The target is a thioredoxin domain-containing protein from Aeropyrum.

Target sequence: METKVPGPGSQHGIYVYNPEDGGWRLHRVDGGALDPKELGDGVVVVYFDNALCPACRLQDRYWLEVVSKYSGDSRVKFVVVLCDWFSQNCSSKAAAESFNHYRIGASPTIAVFAVKNGEVVYKEYLEGVRPSNIIQLYIDRALKAYTS

Starting minibinder sequence: SNELQLRVIREFDRIFQEIAREIDEFYENFVLKNVGSPEIRERIKRILDEFKMRIMEEFSEVLERIMEILQ

The two are predicted to dock like this:
């Protein structure tokens, strides 16, 4: 269980935020790419996080602000996919394949999905360092798609 | 602008990756070839990893200040 955003020194893999204890649980290290549907219906917010990326270390602060704001909303799930540097430098098959499957070419990148009745009904990508209000805007759009 | 900010981020990442690579190459091409003790190798590796982390933190702080100017 990690209480800070998984990053330098953390095991590579796919992490899911647990609002009950405020920590990041390592969801899996092996297997294929993250499937937004594997966490059930709702909004799934995925931070593609490179441990050795200075911009990611800046993104972490805005990310945690957003996670805190939505931690009480069970419709919103937060995921960190952690490698050192894309699939090029990654010890987790699941994380590396996630970077490749979603064609992540910028660091950081946040993907926002809405899953309704087992289908992805909203998908947007935010490349670069994004302040909390921008991330929140896309989460709110995904929630609208989810509840429509 | 968001496009200019993205370009600055990419350049910072590129510069840091070059620095990190050079530090890794120092370990691989000098330390491993000249230091025989596994214990001493590991201690040096930890120092170099700490150095990379300090550099990354400085890059992050500078990047934040530049991004604020570009708003």
């Amino acid at each position: 269980m990690e209480t800070k955003v998984p990053g330098p020194g953390s095991q590579h893999g796919i992490y899911v935020y647990n609002p009950e204890d405020g920590g990041w649980r390592l969801h899996r290290v092996d297997g294929g790419a993250l499937d937004p549907k594997e966490l059930g219906d709702g909004v799934v917010v995925v931070y593609f996080d490179n441990a050795l990326c200075p911009a990611c270390r800046l993104q972490d602060r805005y990310w945690l602000e957003v996670v805190s704001k939505y931690s009480g909303d069970s419709r919103v799930k937060f995921v960190v996919v952690l490698c050192d540097w894309f699939s090029q430098n990654c010890s987790s098959k699941a994380a590396a394949e996630s970077f490749n499957h979603y064609r992540i070419g910028a660091s950081p990148t946040i993907a926002v999905f809405a899953v309704k009745n087992g289908e992805v009904v909203y998908k947007e990508y935010l490349e670069g360092v994004r302040p909390s209000n921008i991330i929140q805007l896309y989460i709110d759009r995904a929630l609208k798609a989810y509840t429509s | 602008s968001n496009e200019l900010q993205l370009r600055v981020i990419r350049e910072f990442d590129r510069i840091f990756q070059e620095i990190a690579r050079e530090i890794d190459e120092f370990y691989e091409n000098f330390v491993l070839k000249n230091v025989g003790s596994p214990e001493i190798r590991e201690r040096i590796k930890r120092i170099l990893d700490e150095f990379k982390m300090r550099i990354m933190e400085e890059f992050s702080e500078v990047l934040e200040r530049i991004m604020e100017i570009l708003q």

All structures and effects described here were computed, and none was measured in the laboratory.

The first mutant of the binder combined I9V, F16K and E57K. In helix 1, I9 lay against target A55, G128 and V129, and F16 against target L52 and P54; E57, in helix 2, had no stable partner. Predicted binding was greatly reduced, and the complex could not be modelled with confidence. Placing a charged lysine on a nonpolar patch may have been costly, although the substitutions were not tested separately. The starting design remained the reference for comparison.

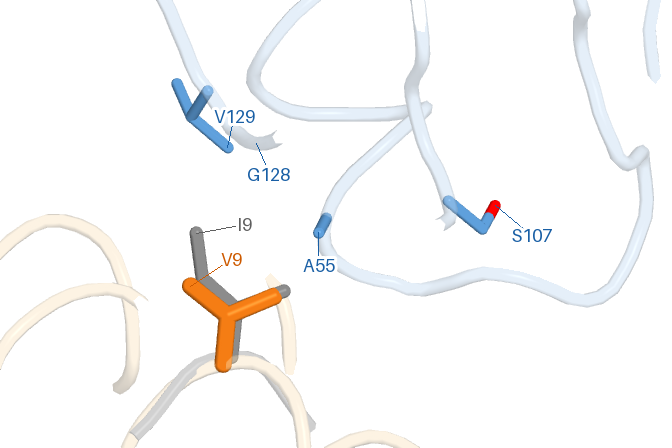
I9V, with the mutant overlaid on the reference pose near target A55, G128 and V129; the old side chain is gray, the new one orange and target residues blue. Dashes in these pictures mark polar contacts in a single prediction; the discussion ignores those that don't recur across predictions.

F16M, M56S and F59M altered the binder residues around target P54. All three originally touched that proline, and M56, in helix 2, also reached target L52, C53 and R57. The combination was computed to be unfavorable. Both new methionines kept the contacts of the rings they replaced, but S56 reached only L52, hydrogen bonding to its backbone. Helix 1 also lost contacts with target E127 and G128. Smaller or more flexible side chains probably covered the patch less well.

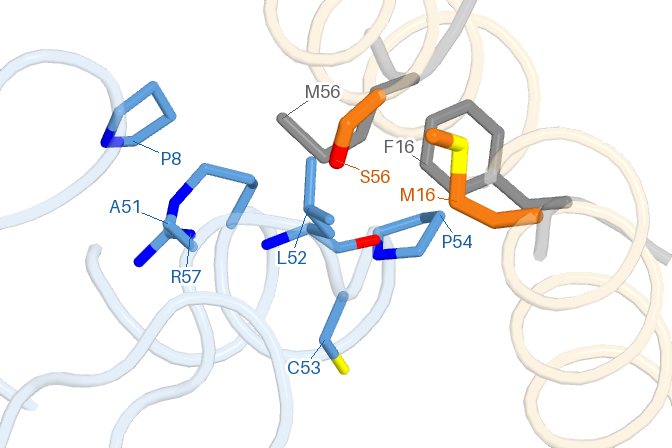
M56S and F16M beside target L52, C53, P54 and R57.

D13N replaced a helix 1 aspartate that rested against target W85. Predicted binding improved. The asparagine kept that contact and added a hydrogen bond to the backbone of target S107. An amide is about the size of a carboxylate but is neutral and can donate hydrogen bonds, which likely suited this partly enclosed site. This mutant became the reference.

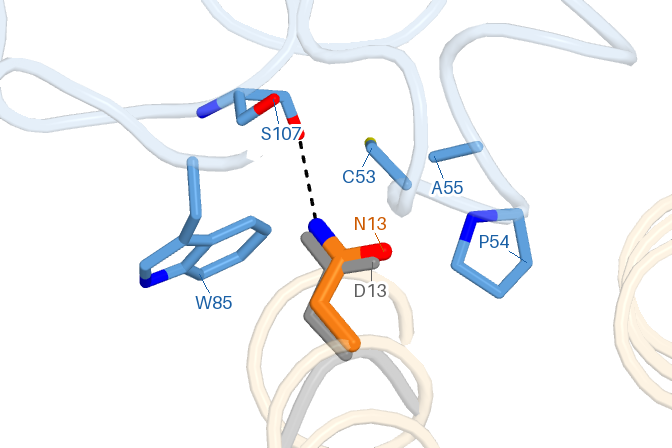
D13N with target P54, A55, W85 and S107.

M56Q exchanged the methionine lying across target A51, L52, C53, P54 and R57 for a polar residue of similar length. The substitution was expected to reduce affinity and was not kept. Yet Q56 preserved most of the packing and formed hydrogen bonds to R57 and the backbones of A51 and C53. These bonds may not have repaid the cost of stripping water from the amide.

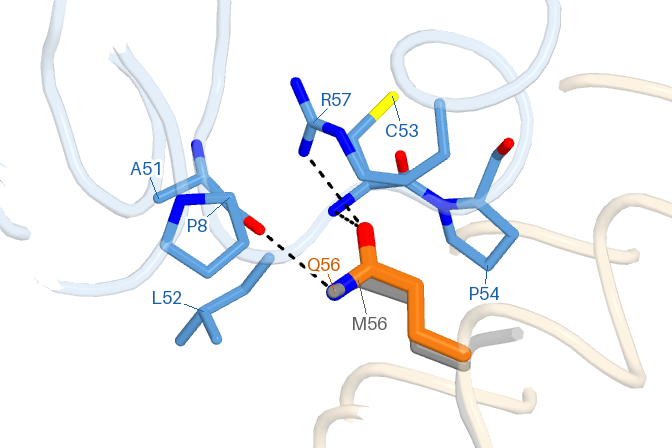
M56Q against target A51, L52, C53, P54 and R57.

L6I and Q17V were introduced together in helix 1. L6 contacted target E127, while Q17 leaned on target W85 and hydrogen bonded to the backbone of target L52. The mutant was predicted to bind much worse. I6 only grazed E127, and V17 retained W85 but could not make the hydrogen bond. Both new residues branch at the beta carbon, so reduced reach and poorer helix formation were plausible causes.

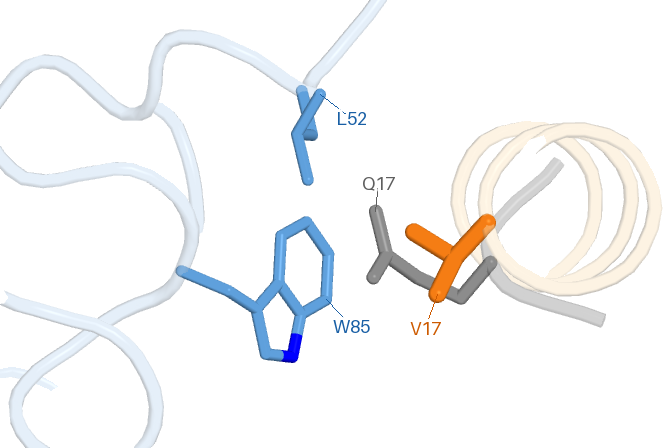
Q17V near target L52 and W85.

F12I and E22R changed two helix 1 residues with no persistent target contact. Predicted binding improved, and the pair was carried forward. Neither new side chain engaged the target, but binder N13 gained a hydrogen bond to the backbone of target A55, and binder L63 met target L58. The helices may have settled differently, though the contacts did not reveal how either substitution contributed.

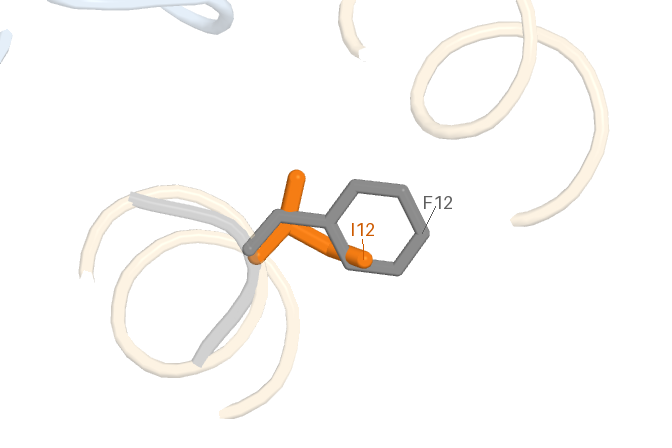
F12I, with no target residue near enough to be drawn.

The next mutant carried N2H, F16Y and E64D. N2 brushed target R130, F16 covered target L52 and P54, and E64, in helix 2, touched target L58 and formed a salt bridge with target R61. Together they were computed to be unfavorable. H2 gained hydrogen bonds to R130 and the backbone of target E127, and D64 kept the salt bridge. However, Y16 lost L52, and binder S60 lost its bond to the P54 backbone. These central losses may have outweighed the gains at the edge.

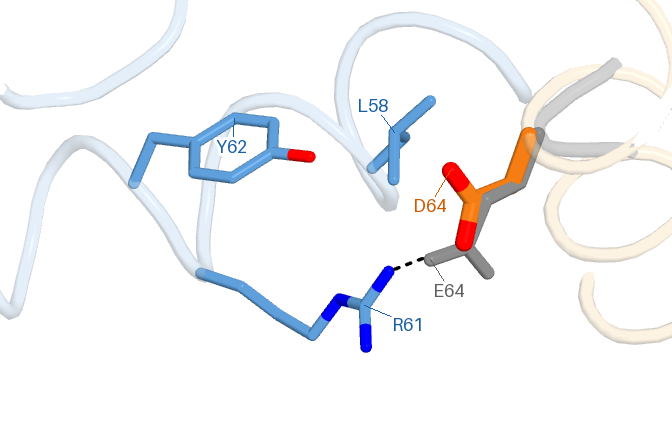
E64D beside target L58, R61 and Y62.

M53R, M56Q and S60T all fell in helix 2. M53 touched target P8, M56 spanned target L52 through R57, and S60 hydrogen bonded to the backbones of target P54 and L58. A large drop in affinity was predicted. R53 had no lasting contact, Q56 no longer packed against L52, and T60 traded the L58 bond for packing on R57 and L58. M56Q had been unfavorable alone, and losing the P8 contact may have added to its cost.

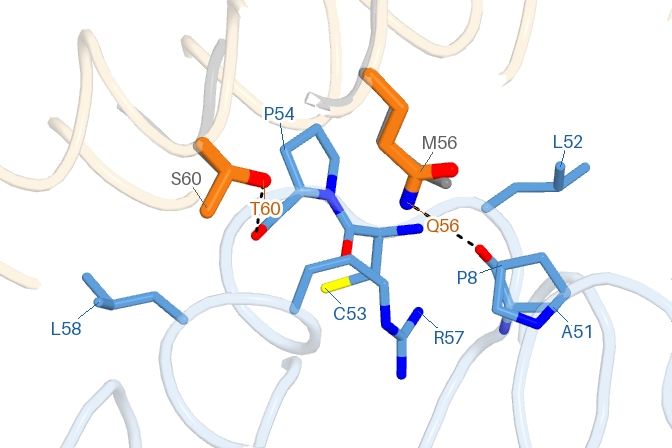
M56Q and S60T along target L52, C53, P54, R57 and L58.

M56F put an aromatic ring in place of the methionine that fitted against target L52, C53, P54 and R57. Predicted binding fell sharply, and no reliable bound arrangement emerged. Considered with M56Q, this suggested that nonpolar character was not enough: the site probably also required a slender, flexible chain.

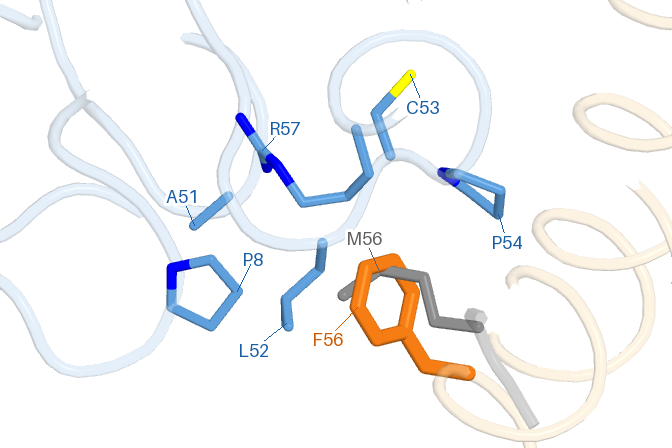
M56F near target L52, C53, P54 and R57.

I9Q was then paired with M56Q. In the reference, I9 contacted target G128 and V129, and M56 retained its place beside target P54. This mutant was predicted to bind worse. Q9 kept the old contacts, reached target A55 and hydrogen bonded to the V129 backbone, while Q56 again formed polar contacts with target A51, C53 and R57. The extra bonds did not offset the loss already associated with M56Q, and the effect of I9Q itself remained uncertain.

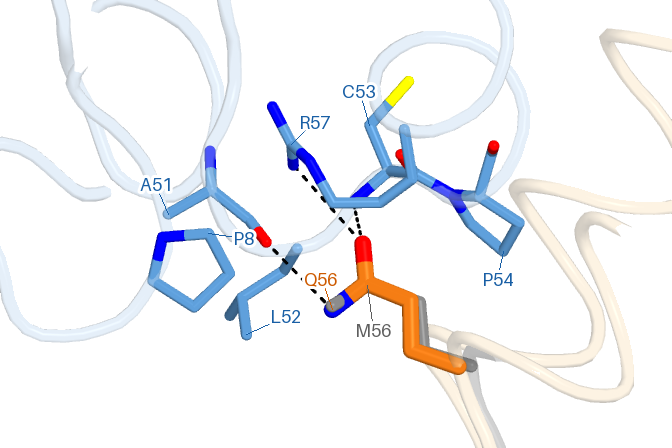
M56Q with target A51, C53, P54 and R57.

F30V shortened a helix 1 side chain that had no regular contact with the target. Predicted binding was essentially unchanged, and the reference was retained. V30 also stayed clear of the interface, which probably explained the tolerance, and a new contact between binder S60 and target P54 brought no evident benefit.

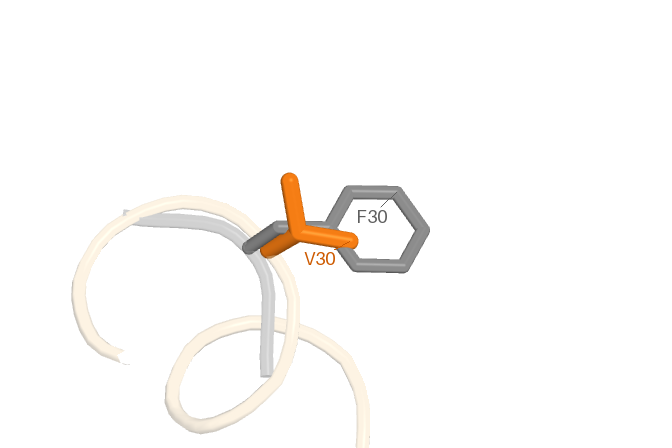
F30V, with no target residue within drawing range.

F16W enlarged the ring resting on target L52 and P54. The substitution was computed to be unfavorable. W16 stayed on P54 but exchanged packing against L52 for a hydrogen bond to its backbone. Binder Q5 gained a bond to the backbone of target V129, but I9 lost that valine, and N13 lost its bonds to target A55 and S107. The bulkier indole seemed to have shifted helix 1.

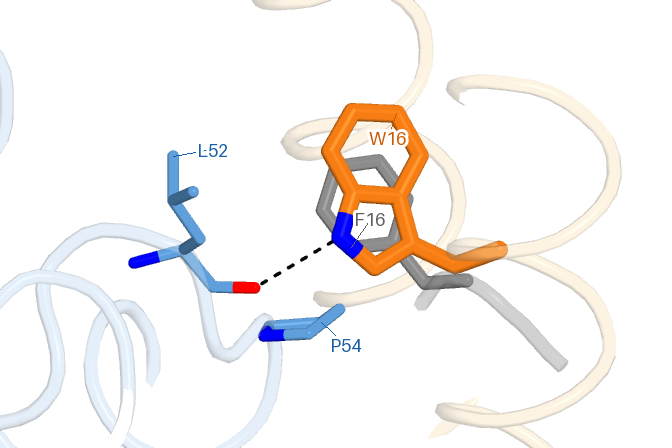
F16W against target L52 and P54.

N2T, L6Y and Q17L were combined along helix 1. N2 lay at the fringe of target R130, L6 touched target E127, and Q17 contacted target W85 and the L52 backbone. Predicted binding was strongly reduced. T2 remained marginal, Y6 moved to target A106 and G128, L17 kept only W85, and binder M67 lost target V129. As with L6I and Q17V, weakened E127 packing coincided with a missing hydrogen bond at position 17, so either could have been responsible.

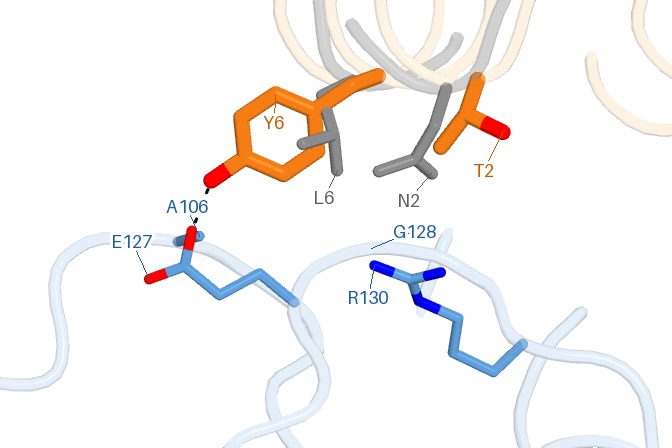
L6Y and N2T near target A106, E127, G128 and R130.

Another mutant contained Q17Y, R21L and S60T. Q17 touched target W85 and bonded to the L52 backbone, R21 in helix 1 had no consistent partner, and S60 bonded to the backbones of target P54 and L58. The combination was expected to enhance affinity and became the reference. Y17 packed against both L52 and W85 and hydrogen bonded to target N89. T60 kept the P54 bond and packed on target R57 and L58, while L21 made no stable contact. Tyrosine plausibly helped by supplying both a broad surface and a polar tip, but it was not tested alone, and T60 had also appeared in an unfavorable combination.

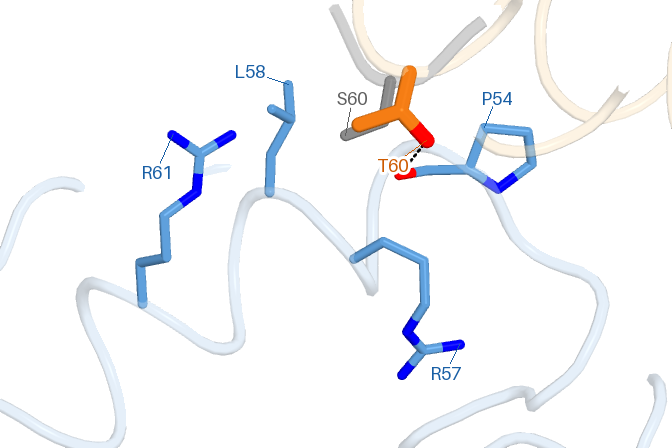
S60T beside target P54, R57, L58 and R61.

F16L, Y17F and M67R followed. F16 covered target L52 and P54, Y17 touched target L52, W85 and N89, and M67, in helix 2, rested on target V129. The mutant was predicted to bind far worse, and its placement on the target was uncertain. Losing a ring, removing the hydroxyl that bonded to N89, or placing a charge beside valine could each have contributed.

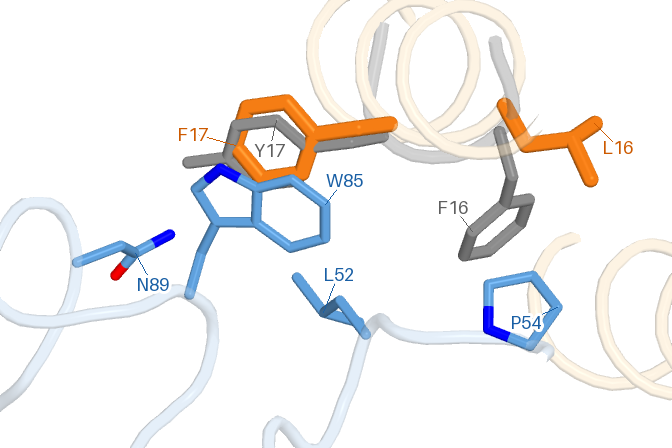
Y17F and F16L, overlaid on the reference pose, near target L52, P54, W85 and N89.

F16M and E64N changed the ring on target L52 and P54 and the glutamate that touched target L58 and paired with R61. The computed effect was highly unfavorable. M16 held only P54, while N64 lost the salt bridge and scarcely reached L58. Binder L6 and I9 also lost target E127 and G128, respectively. Weakening a contact on each helix probably loosened the fit as a whole.

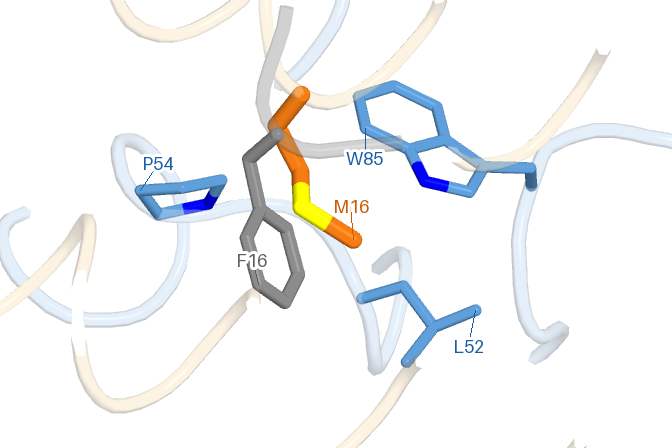
F16M with target L52, P54 and W85.

I9V, F59L and E64L were made together. I9 touched target G128 and V129, F59 touched target P54, and E64 engaged target L58 and R61. Predicted affinity was markedly reduced. L59 and L64 kept their nonpolar contacts, but the salt bridge disappeared and V9 only skimmed the target. Binder N13 also lost its packing on target P54 and W85, and Y17 its bond to target N89. The shorter valine and the missing charge were both plausible causes.

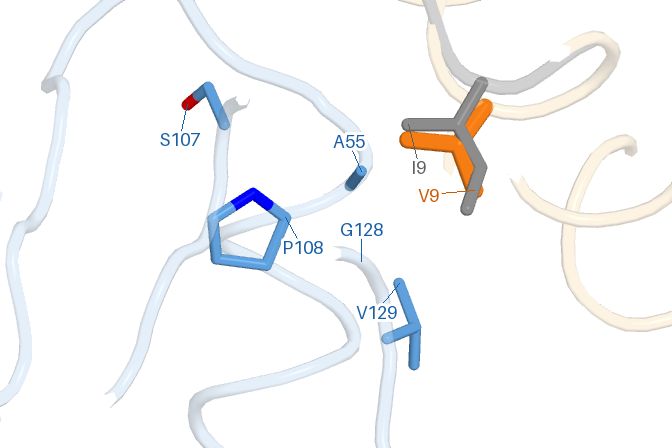
I9V near target A55, S107, P108, G128 and V129.

The best design overall carried F12I, D13N, Q17Y, R21L, E22R and S60T. It had a confidently modelled interface and was predicted to bind far better than the starting design.

Final sequence: SNELQLRVIREINRIFYEIALRIDEFYENFVLKNVGSPEIRERIKRILDEFKMRIMEEFTEVLERIMEILQ

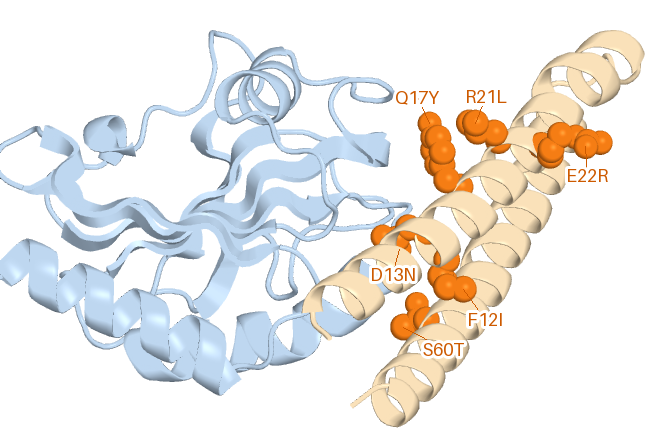
The final complex, with the target in pale blue, the binder in pale orange and the substituted side chains as orange spheres.

The predictions favored a binder that enclosed target L52 and P54 with closely fitting nonpolar side chains: phenylalanine at 16 and methionine at 56, supported by F59. Beside this core, they favored a neutral amide at 13, which bonded to the target backbone at A55 and S107. Tyrosine at 17, reaching target L52, W85 and N89, and threonine at 60, bonded to target P54, were favored as part of a combination. At the margins, the best design retained L6 on target E127, I9 on G128 and V129, M53 on P8, L63 on A55 and L58, M67 on V129, and an acidic residue at 64 opposite R61, although none of these was tested alone.

The clearest changes to avoid were glutamine or phenylalanine at 56 and tryptophan at 16. Combinations that put valine at 9, removed the hydrogen bonding group at 17 or removed the charge at 64 were all computed to be strongly unfavorable. Added hydrogen bonds accompanied better predicted binding when the nonpolar core was preserved, but did not make up for disturbing it.